# Redesigning an antibody against an ArsR family regulator

The target is an archaeal ArsR family transcriptional regulator.

Target sequence: MESHEDIHVQITELKKDIEEIKRHVVTDVHQVQHIPAQPTSFDIGTCADLFKALANEERLKLLVVLESDDLYFSQLVEATTLDHSPLRFHLTVLRDVGLISQERFRGKYGITDLGKRALEMASYFYNVMYPEKE

Starting antibody Fv, with each chain numbered sequentially: VH: EVQLVESGGGLVQPDGSLRLSCAVSGYKSGGLILINWIRQTPGKGLEWVASVFTGIAENYNPSVKGRITISRDGSKNTFYLQMNSLRAEDTAVYYCAKSSVIDDLPAPDVWGQGTLVTVSS VL: DIQLTQSPSSLSASVGDRVTITCRASKSVNDGYDDLLNWYQQKPGRAPKLLIYAASSLHSGVPSRFSGSGSGTDFTLTISSLQPEDFATYYCQQSYRRPYTFGQGTKVEIK

Folding the sequences together gives this model.
């Protein structure tokens, strides 16, 4: 068995390694990727609002279109099969949860950083639930 | 100052095909552009036929669905209107027109001079 | 489809006259913010030229004697003092719902 001093040295080295990992917060080690999410570790209400906004085929299509280009409302009418009233409704839903923004009154719509992450999450979720067949 | 020039009109027989061209000049590179095809006949007046929003979407009047398609020459700012199974009621002057994309103006504001398509028996 | 009906079909007027042309839509063309109705002028052998967009907004380069008014389903184009170059056919057009549609036109002739 190793001496008490050897165990103490190992503990000290581990502490140093842990502090190094903390200093490099961008390290995507085990903690971010492999720690199971706890239901109470997030704002459940905000999360539910995000899922409600994403749970629509037309709104997902809008996020995809706006990921490529910032567009005026009239361009979004031409980019979709939606008429004006349904389109304004969907844009309002997406904007109210922060997935898109509009630069000013009558300005271009664009996807936000949150919207990009939400779209990436949706794609990841789909691929997990429907993995490629062999 | 965007300019549009249509070409490719002419005489065609019923059930024939014709491809119209819309050459766009004076357009700033890298841009999105909305091009409309609008036709005019003495009987029906002005009729919106189709539109293309470059790289994003195409929309068609139901009256021409399945017979007309829009395409683009990506290396040349040229837009095409492919017309198939032509009928007498397709006889018209065909315009291409650019819609403004500033401040939600959804109207064609720059037009070409038109090209005549005649479908004869 | 939204049908646009213009009145009158034709008119004759003298230089200096006030001219009004009406356009009635079969359904509202208001999207909650704007009335998506446009006005065009067309001279023989030429393409239409945009005059008014969004019911009342004057397009760039169009003389101020042209004005548009109305909302919902009823719209008016007014020429406050007719000039010789205003001899043309005028069309309304809606951009609210596909297929986009035009009125049948109003021909303005000089007496």
């Amino acid at each position: 068995m190793e001496s008490h001093e050897d165990i103490h040295v190992q503990i000290t080295e581990l502490k140093k390694d842990i502090e190094e990992i903390k200093r490099h917060v961008v390290t995507d080690v085990h903690q971010v990727q492999h720690i199971p999410a706890q239901p109470t570790s997030f704002d459940i209400g905000t999360c539910a609002d995000l899922f409600k906004a994403l749970a629509n085929e037309e709104r997902l299509k809008l996020l995809v279109v706006l990921e490529s280009d910032d567009l005026y409302f009239s361009q979004l009418v031409e980019a979709t099969t939606l008429d004006h009233s349904p389109l304004r409704f969907h844009l309002t839903v997406l904007r109210d949860v922060g997935l898109i923004s509009q630069e000013r009154f009558r300005g271009k719509y664009g996807i936000t950083d949150l919207g990009k992450r939400a779209l990436e999450m949706a794609s990841y979720f789909y691929n997990v639930m429907y993995p490629e067949k062999e | 100052e965007v300019q549009l020039v249509e070409s490719g009109g002419g005489l065609v027989q019923p059930d024939g095909s014709l491809r119209l061209s819309c050459a766009v000049s004076g357009y700033k590179s890298g841009g999105l552009i909305l091009i409309n095809w609008i036709r005019q006949t003495p009987g029906k007046g002005l009729e919106w036929v189709a539109s293309v929003f470059t790289g994003i979407a195409e929309n068609y009047n139901p009256s021409v669905k399945g017979r007309i398609t829009i395409s683009r020459d990506g290396s040349k700012n040229t837009f095409y209107l492919q017309m198939n199974s032509l009928r007498a009621e397709d006889t018209a002057v065909y315009y291409c027109a650019k819609s403004s994309v500033i401040d939600d103006l959804p109207a064609p504001d720059v037009w070409g001079q038109g090209t005549l398509v005649t479908v004869s028996s | 489809d939204i049908q646009l009906t213009q009145s009158p079909s034709s008119l004759s007027a003298s230089v200096g006259d006030r001219v009004t042309i009406t356009c009635r839509a079969s359904k509202s063309v208001n999207d909650g913010y704007d009335d998506l109705l446009n006005w065009y002028q067309q001279k023989p052998g030429r393409a239409p030229k945009l005059l008014i967009y969004a019911a009342s907004s004057l397009h760039s380069g169009v003389p101020s004697r042209f004005s548009g008014s109305g909302s919902g389903t009823d719209f008016t184009l007014t020429i406050s003092s007719l000039q010789p170059e205003d001899f043309a056919t005028y069309y309304c057009q809606q951009s609210y719902r596909r297929p986009y549609t035009f009125g049948q036109g109003t021909k303005v002739e000089i007496k």

All structures and binding effects described here are computed, not measured.

## Variant 1

Problem: Heavy-chain F53 rests against target L71, Q75, E78 and A79, while heavy-chain N59 hydrogen-bonds to the E78 backbone. Is F53Y/N59H predicted to out-bind the running best, currently the starting design?

Solution: No, it falls short. Y53 hydrogen-bonds to Q75 but leaves L71, and H59 additionally reaches the T80 backbone and T81. The added polar contacts may not repay the lost hydrophobic one.

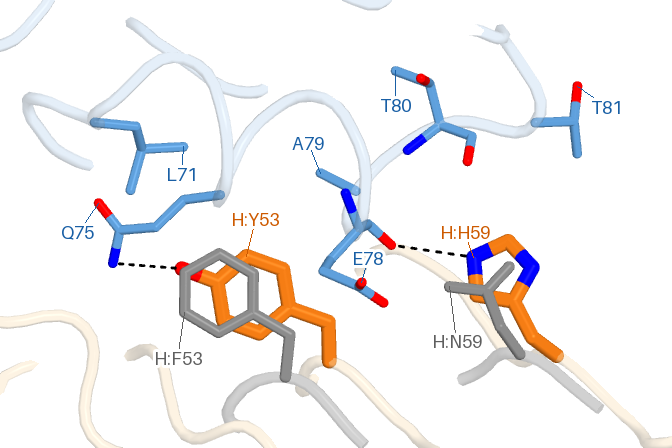
Heavy-chain F53Y/N59H near target L71, Q75, E78 and T80, with old side chains gray, new ones orange and target residues blue. These views use one predicted model apiece and draw its polar contacts as dashes; the text goes by what most predictions agree on, which may be fewer bonds.

## Variant 2

Problem: Heavy-chain D104 hydrogen-bonds to the backbone of target F73 and S74. Light-chain R97 forms a salt bridge with target D83, and light-chain Y100 hydrogen-bonds to target E78. Is D104Q/R97H/Y100D predicted to bind worse than the running best?

Solution: Yes, much worse, and it cannot be placed reliably on the target. Weakening the positive charge facing D83 and putting an acid beside E78 are both plausible causes.

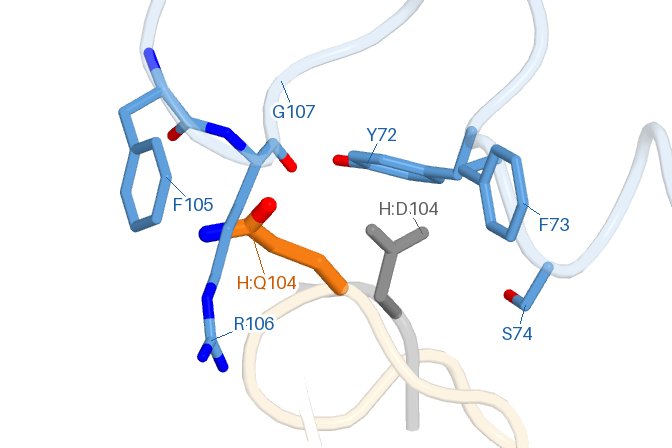
Heavy-chain D104Q, overlaid on the earlier pose, near target F73, S74 and R106.

## Variant 3

Problem: Heavy-chain F53 covers target L71, Q75, E78 and A79, whereas heavy-chain D103 only grazes target R106. Is F53G/D103S predicted to harm or help the complex?

Solution: It is very harmful, leaving no trustworthy binding position. Glycine removes the whole ring, which probably matters more than the marginal D103 contact.

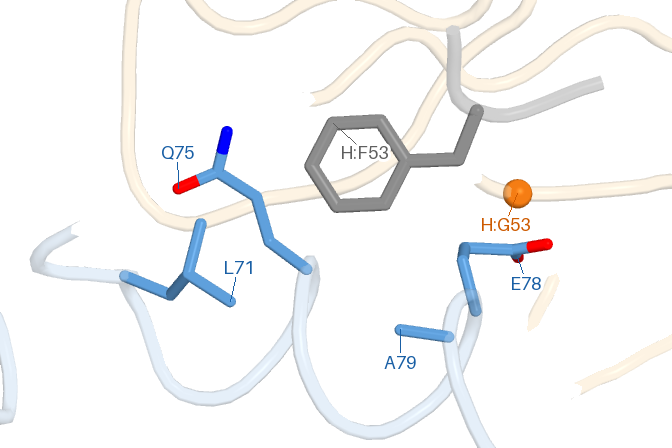
Heavy-chain F53G near target L71, Q75, E78 and A79.

## Variant 4

Problem: Heavy-chain D103 brushes target R106, and light-chain R98 hydrogen-bonds to the backbone of target V77, T80 and L82. Is D103N/R98Y expected to outperform the running best in binding?

Solution: No, it underperforms, and its placement is uncertain. Arginine can donate hydrogen bonds to several carbonyls where a helix ends, a job tyrosine is unlikely to take over.

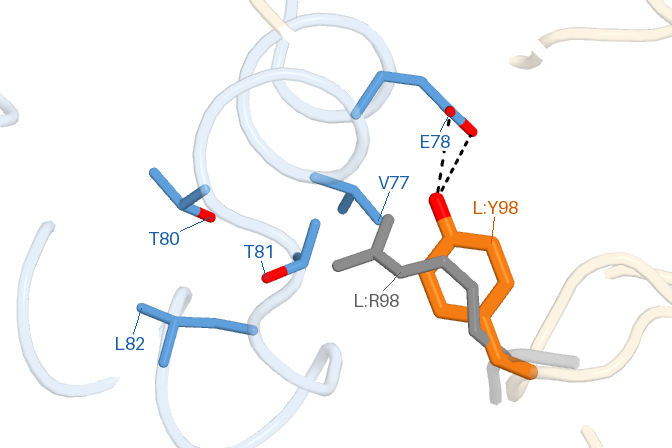
Light-chain R98Y near target V77, T80 and L82.

## Variant 5

Problem: Heavy-chain F53 lies on target L71, Q75, E78 and A79, and heavy-chain D104 bonds to the F73 and S74 backbone. Can F53L/D104W out-bind the running best in the prediction?

Solution: No, it falls short. L53 keeps only Q75 and E78, and W104 leans on R106 in place of the backbone bonds. Light-chain R98 also loses L82. Reduced coverage and lost hydrogen bonds could both contribute.

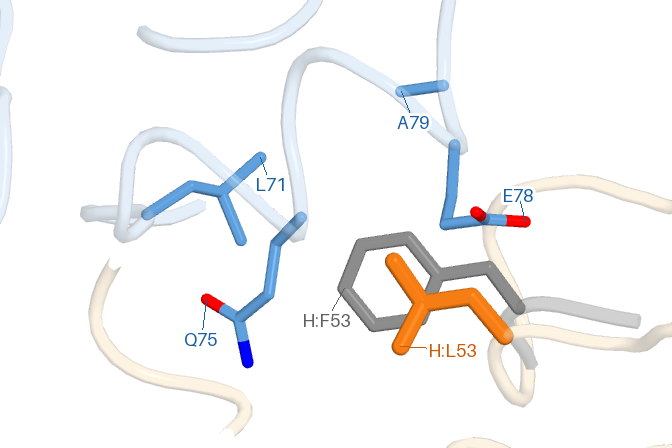
Heavy-chain F53L near target L71, Q75, E78 and A79.

## Variant 6

Problem: Heavy-chain V101 touches target Y72 and Q75. Light-chain D34 pairs with target R106, and light-chain Y96 sits against target H84 with a backbone hydrogen bond. Is V101K/D34P/Y96H expected to bind worse than the running best?

Solution: Yes, far worse, with no dependable bound arrangement. Charging a nonpolar contact, replacing a salt bridge partner with proline and shrinking an aromatic ring could each be costly.

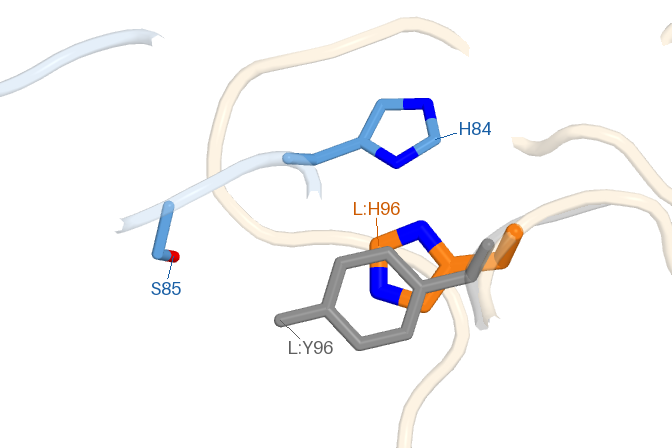
Light-chain Y96H near target H84 and S85.

## Variant 7

Problem: Heavy-chain P108 has no lasting target contact, and light-chain S95 only skims target H84. Is P108I/S95N harmful or helpful to the modelled complex?

Solution: It is very helpful and becomes the running best. I108 stays off the target, and N95 still only skims H84. However, heavy-chain D104 trades its S74 backbone bond for a salt bridge with target R104 and contact with R106. The swaps may act indirectly by reshaping the CDR3 loops, and neither can be credited alone.

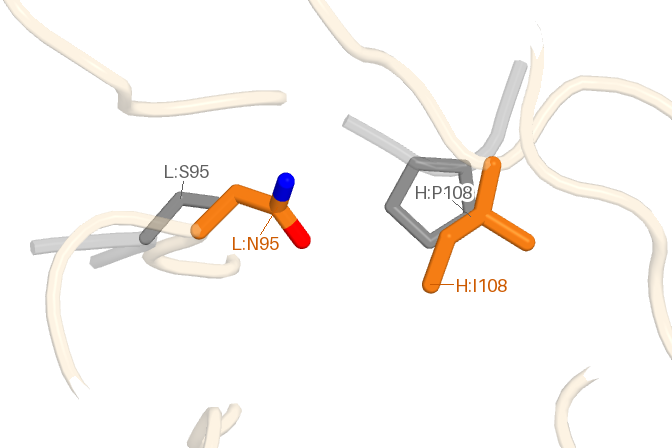
Heavy-chain P108I and light-chain S95N, with no target residue close enough to draw.

## Variant 8

Problem: Heavy-chain F53 spans target L71, Q75, E78 and A79, and heavy-chain N59 bonds to the E78 backbone. Light-chain R98 now bonds to the V77 and T80 backbone and pairs with E78. Does F53L/N59R/R98Y outperform the running best in predicted binding?

Solution: No, it underperforms badly. R59 forms a salt bridge with E78 and touches T81, but L53 hardly reaches the target and Y98 disengages. The new charge pair apparently cannot offset those losses.

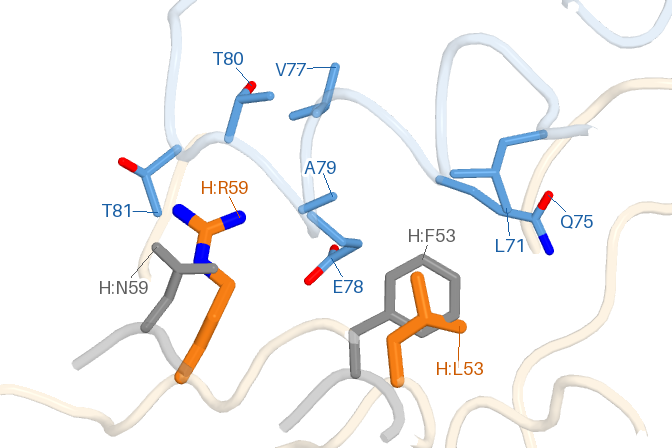
Heavy-chain F53L/N59R near target Q75, E78 and T81.

## Variant 9

Problem: Heavy-chain F53 and N59 both meet target E78, with F53 also covering L71, Q75 and A79. Is F53L/N59T predicted to out-bind the running best?

Solution: No, it falls short. L53 holds only Q75, T59 loses the backbone bond, and heavy-chain D104 exchanges target R104 for F73. Even with light-chain R98 intact, these smaller side chains seem to grip the helix poorly.

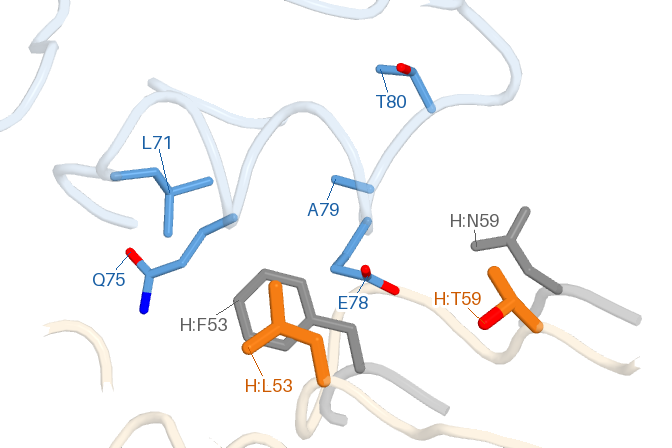
Heavy-chain F53L/N59T near target Q75, E78 and A79.

## Variant 10

Problem: Heavy-chain L32 touches target D69, and heavy-chain D104 pairs with target R104 while contacting Y72 and R106. Light-chain R98 engages target E78 and the neighboring backbone. Is L32N/D104Q/R98E predicted to bind worse than the running best?

Solution: Yes, much worse, and no reliable pose emerges. Q104 cannot form a salt bridge, and E98 would probably be repelled by E78 and the nearby carbonyls.

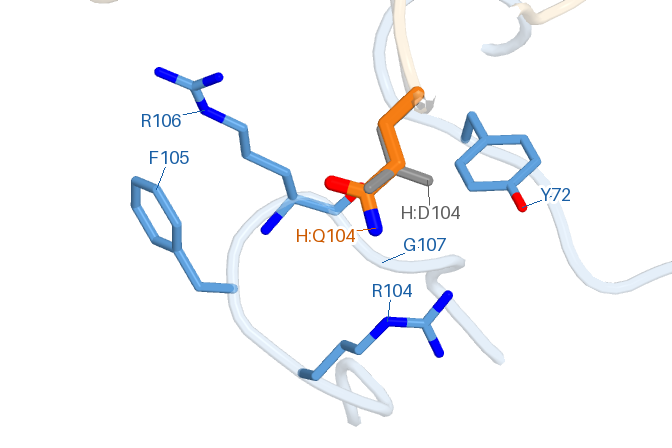
Heavy-chain D104Q near target Y72, R104 and R106.

## Variant 11

Problem: Heavy-chain V101 contacts target Y72 and Q75. Light-chain Y33 lies against target R88 and F105, and light-chain R97 pairs with target D83. Is V101D/Y33I/R97I expected to harm or help the complex?

Solution: It is harmful. D101 makes only faint contact, I33 keeps R88 but loses F105, and I97 lets go of D83. Heavy-chain D104 also loses target R104. The cost may be spread across several sites.

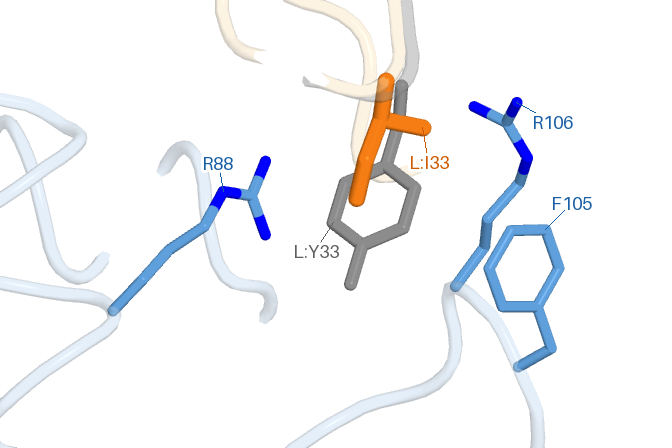
Light-chain Y33I near target R88, F105 and R106.

## Variant 12

Problem: Heavy-chain L32 rests on target D69, and heavy-chain N59 hydrogen-bonds to the target E78 backbone. Is L32M/N59D expected to outperform the running best in binding?

Solution: No, it underperforms. M32 adds L71, but D59 merely touches T81, and light-chain R98 loses its T80 bond. Aspartate is the likelier culprit, since it cannot donate a hydrogen bond and brings negative charge near E78.

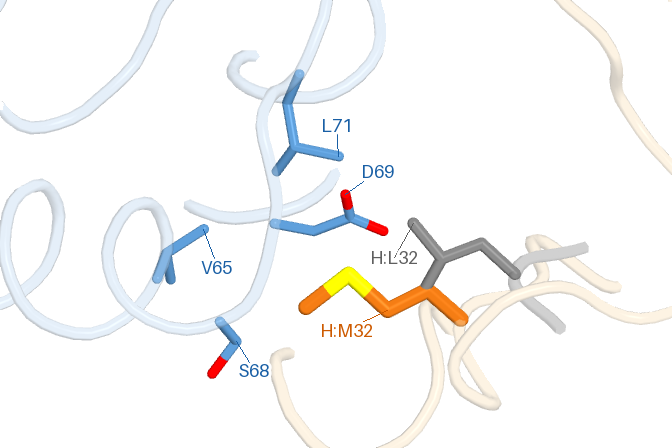
Heavy-chain L32M near target D69 and L71.

## Variant 13

Problem: Heavy-chain F53 covers target L71, Q75, E78 and A79, and light-chain Y96 holds target H84 through packing and a backbone bond. Can F53W/Y96F out-bind the running best in the prediction?

Solution: No, it falls far short. Both new rings keep the old contacts. Elsewhere, heavy-chain L32 leaves D69 and light-chain D31 gains a backbone bond to R88. These small shifts do not explain so large a drop.

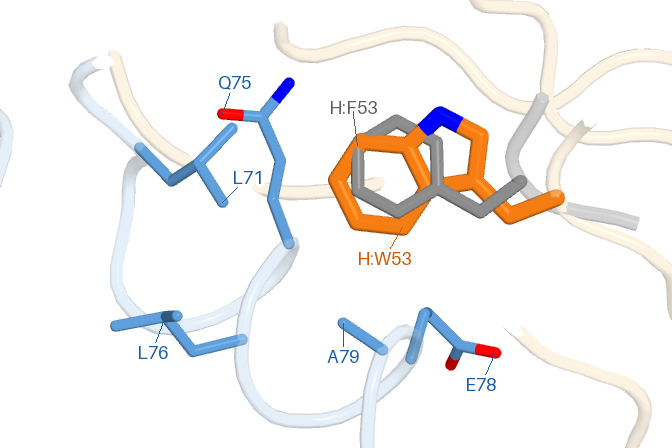
Heavy-chain F53W near target L71, Q75, E78 and A79.

## Variant 14

Problem: Light-chain Y33 lies against target R88 and F105, and light-chain Y100 hydrogen-bonds to target E78. Is Y33K/Y100F predicted to bind worse than the running best?

Solution: Yes, far worse. K33 keeps both neighbors but puts positive charge beside R88, and F100 touches E78 without bonding to it. Heavy-chain D104 exchanges target R104 for hydrogen bonds to F73 and S74. Repulsion is a plausible cause, though it is not tested alone.

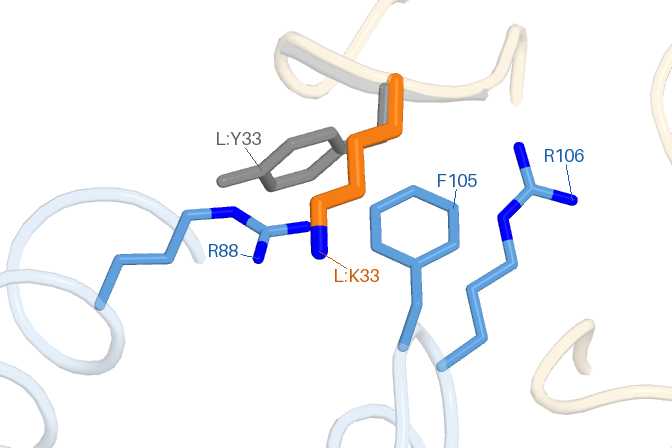
Light-chain Y33K near target R88, F105 and R106.

## Variant 15

Problem: Heavy-chain L32 touches target D69, heavy-chain S51 grazes target E78, and light-chain L36 contacts target H84. Is L32F/S51N/L36F harmful or helpful to the modelled complex?

Solution: Neither; it is roughly neutral and is not carried forward. F32 adds L71, N51 hydrogen-bonds to E78, and F36 stays on H84, which gains a hydrogen bond from light-chain D31. These sites appear to accept larger residues without rewarding the extra contacts.

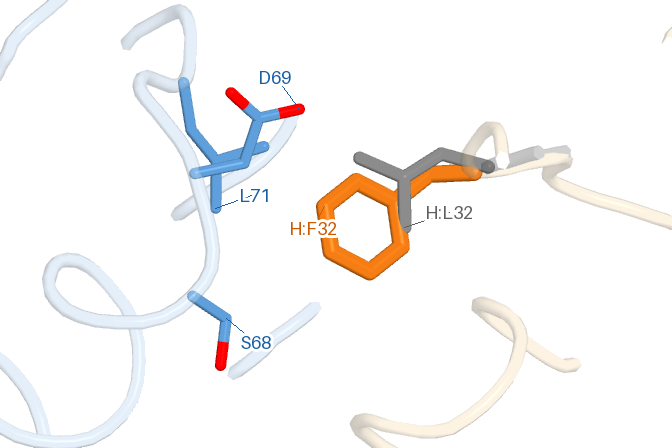
Heavy-chain L32F near target S68, D69 and L71.

## Variant 16

Problem: Heavy-chain P106 touches target S74. Light-chain L36 contacts target H84, and light-chain Y100 bonds to target E78. Does P106I/L36Y/Y100W outperform the running best in predicted binding?

Solution: No, it is on par, so the running best stays. I106 extends to Q75 and E78, Y36 keeps H84, and W100 leaves E78 for V77. Heavy-chain D104 switches its salt bridge from target R104 to R106. Added packing may balance the lost E78 hydrogen bond.

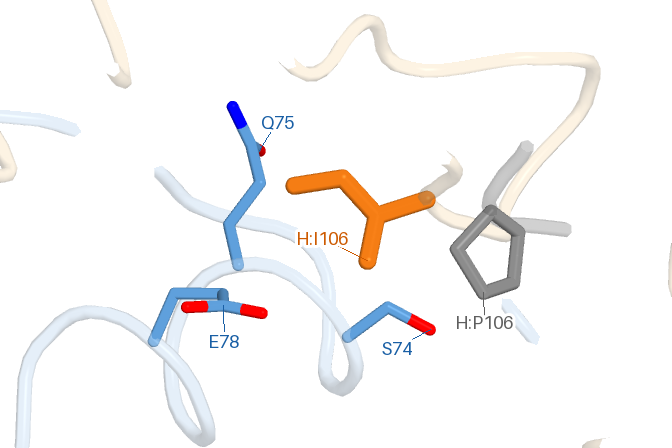
Heavy-chain P106I near target S74, Q75 and E78.

## Variant 17

Problem: Heavy-chain G31 and S100 make no persistent target contact, while heavy-chain P106 touches target S74. Is G31K/S100T/P106V predicted to out-bind the running best?

Solution: Yes, and it becomes the running best. K31 and T100 stay off the target, while V106 covers S74 and Q75. On the heavy chain, N59 shifts from the E78 backbone to that of T80, F53 leaves L71, and D104 trades R104 for R106 and a bond to S74. Valine's packing may help, but variant 16 shows similar changes and only ties, so the source of the gain is uncertain.

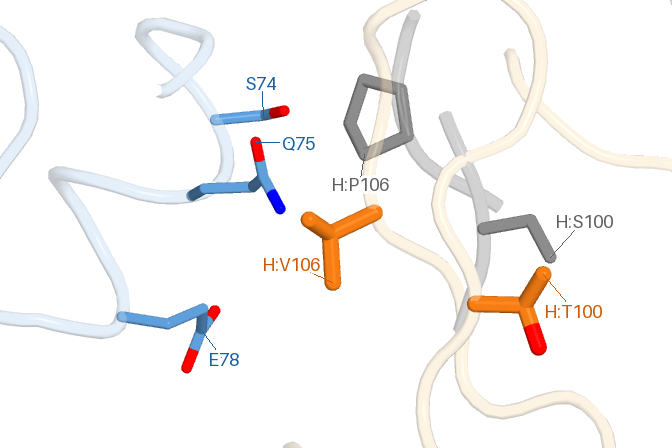
Heavy-chain P106V/S100T near target S74, Q75 and E78.

## The final design

Variant 17 is the best overall, carrying heavy-chain G31K/S100T/P106V/P108I and light-chain S95N. Its interface is confidently modelled, and it is predicted to bind far better than the starting design.

Final sequence: VH: EVQLVESGGGLVQPDGSLRLSCAVSGYKSGKLILINWIRQTPGKGLEWVASVFTGIAENYNPSVKGRITISRDGSKNTFYLQMNSLRAEDTAVYYCAKSTVIDDLVAIDVWGQGTLVTVSS VL: DIQLTQSPSSLSASVGDRVTITCRASKSVNDGYDDLLNWYQQKPGRAPKLLIYAASSLHSGVPSRFSGSGSGTDFTLTISSLQPEDFATYYCQQNYRRPYTFGQGTKVEIK

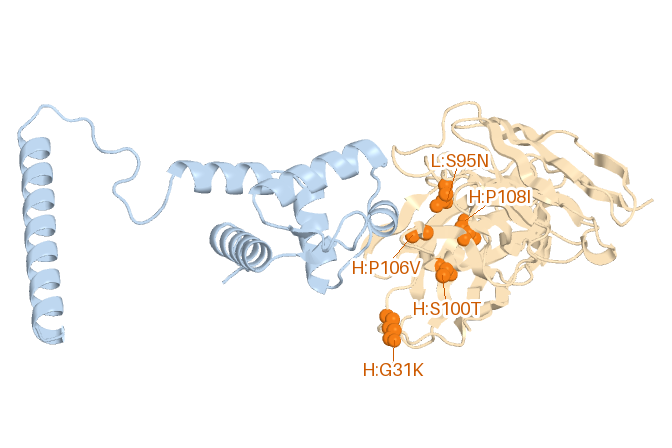
The final complex, with the target pale blue, the binder pale orange and side chains that differ from the start as orange spheres.

## What the target wants

Every variant combines swaps, so preferences at single positions are inferences.

Along the target's S74–A79 helix, the predictions favor phenylalanine at heavy-chain 53 and compact nonpolar residues at heavy-chain 101 and 106. Where that helix ends, they favor hydrogen-bond donors: light-chain R98 and heavy-chain N59 for the backbone, and light-chain Y100 for E78, although a variant with tryptophan there ties.

Elsewhere they favor complementary charges: light-chain R97 opposite target D83, light-chain D31 opposite R88, and light-chain D34 and heavy-chain D104 opposite R106. They also favor tyrosines at light-chain 96, against H84, and light-chain 33, against R88 and F105.

The predictions argue against acids near E78, positive charge beside R88, and replacing heavy-chain F53 or light-chain R98. Extra bulk at heavy-chain 32 or light-chain 36 brings no evident benefit. Both predicted gains come from keeping the main contact residues and changing positions at or behind the edge of the interface.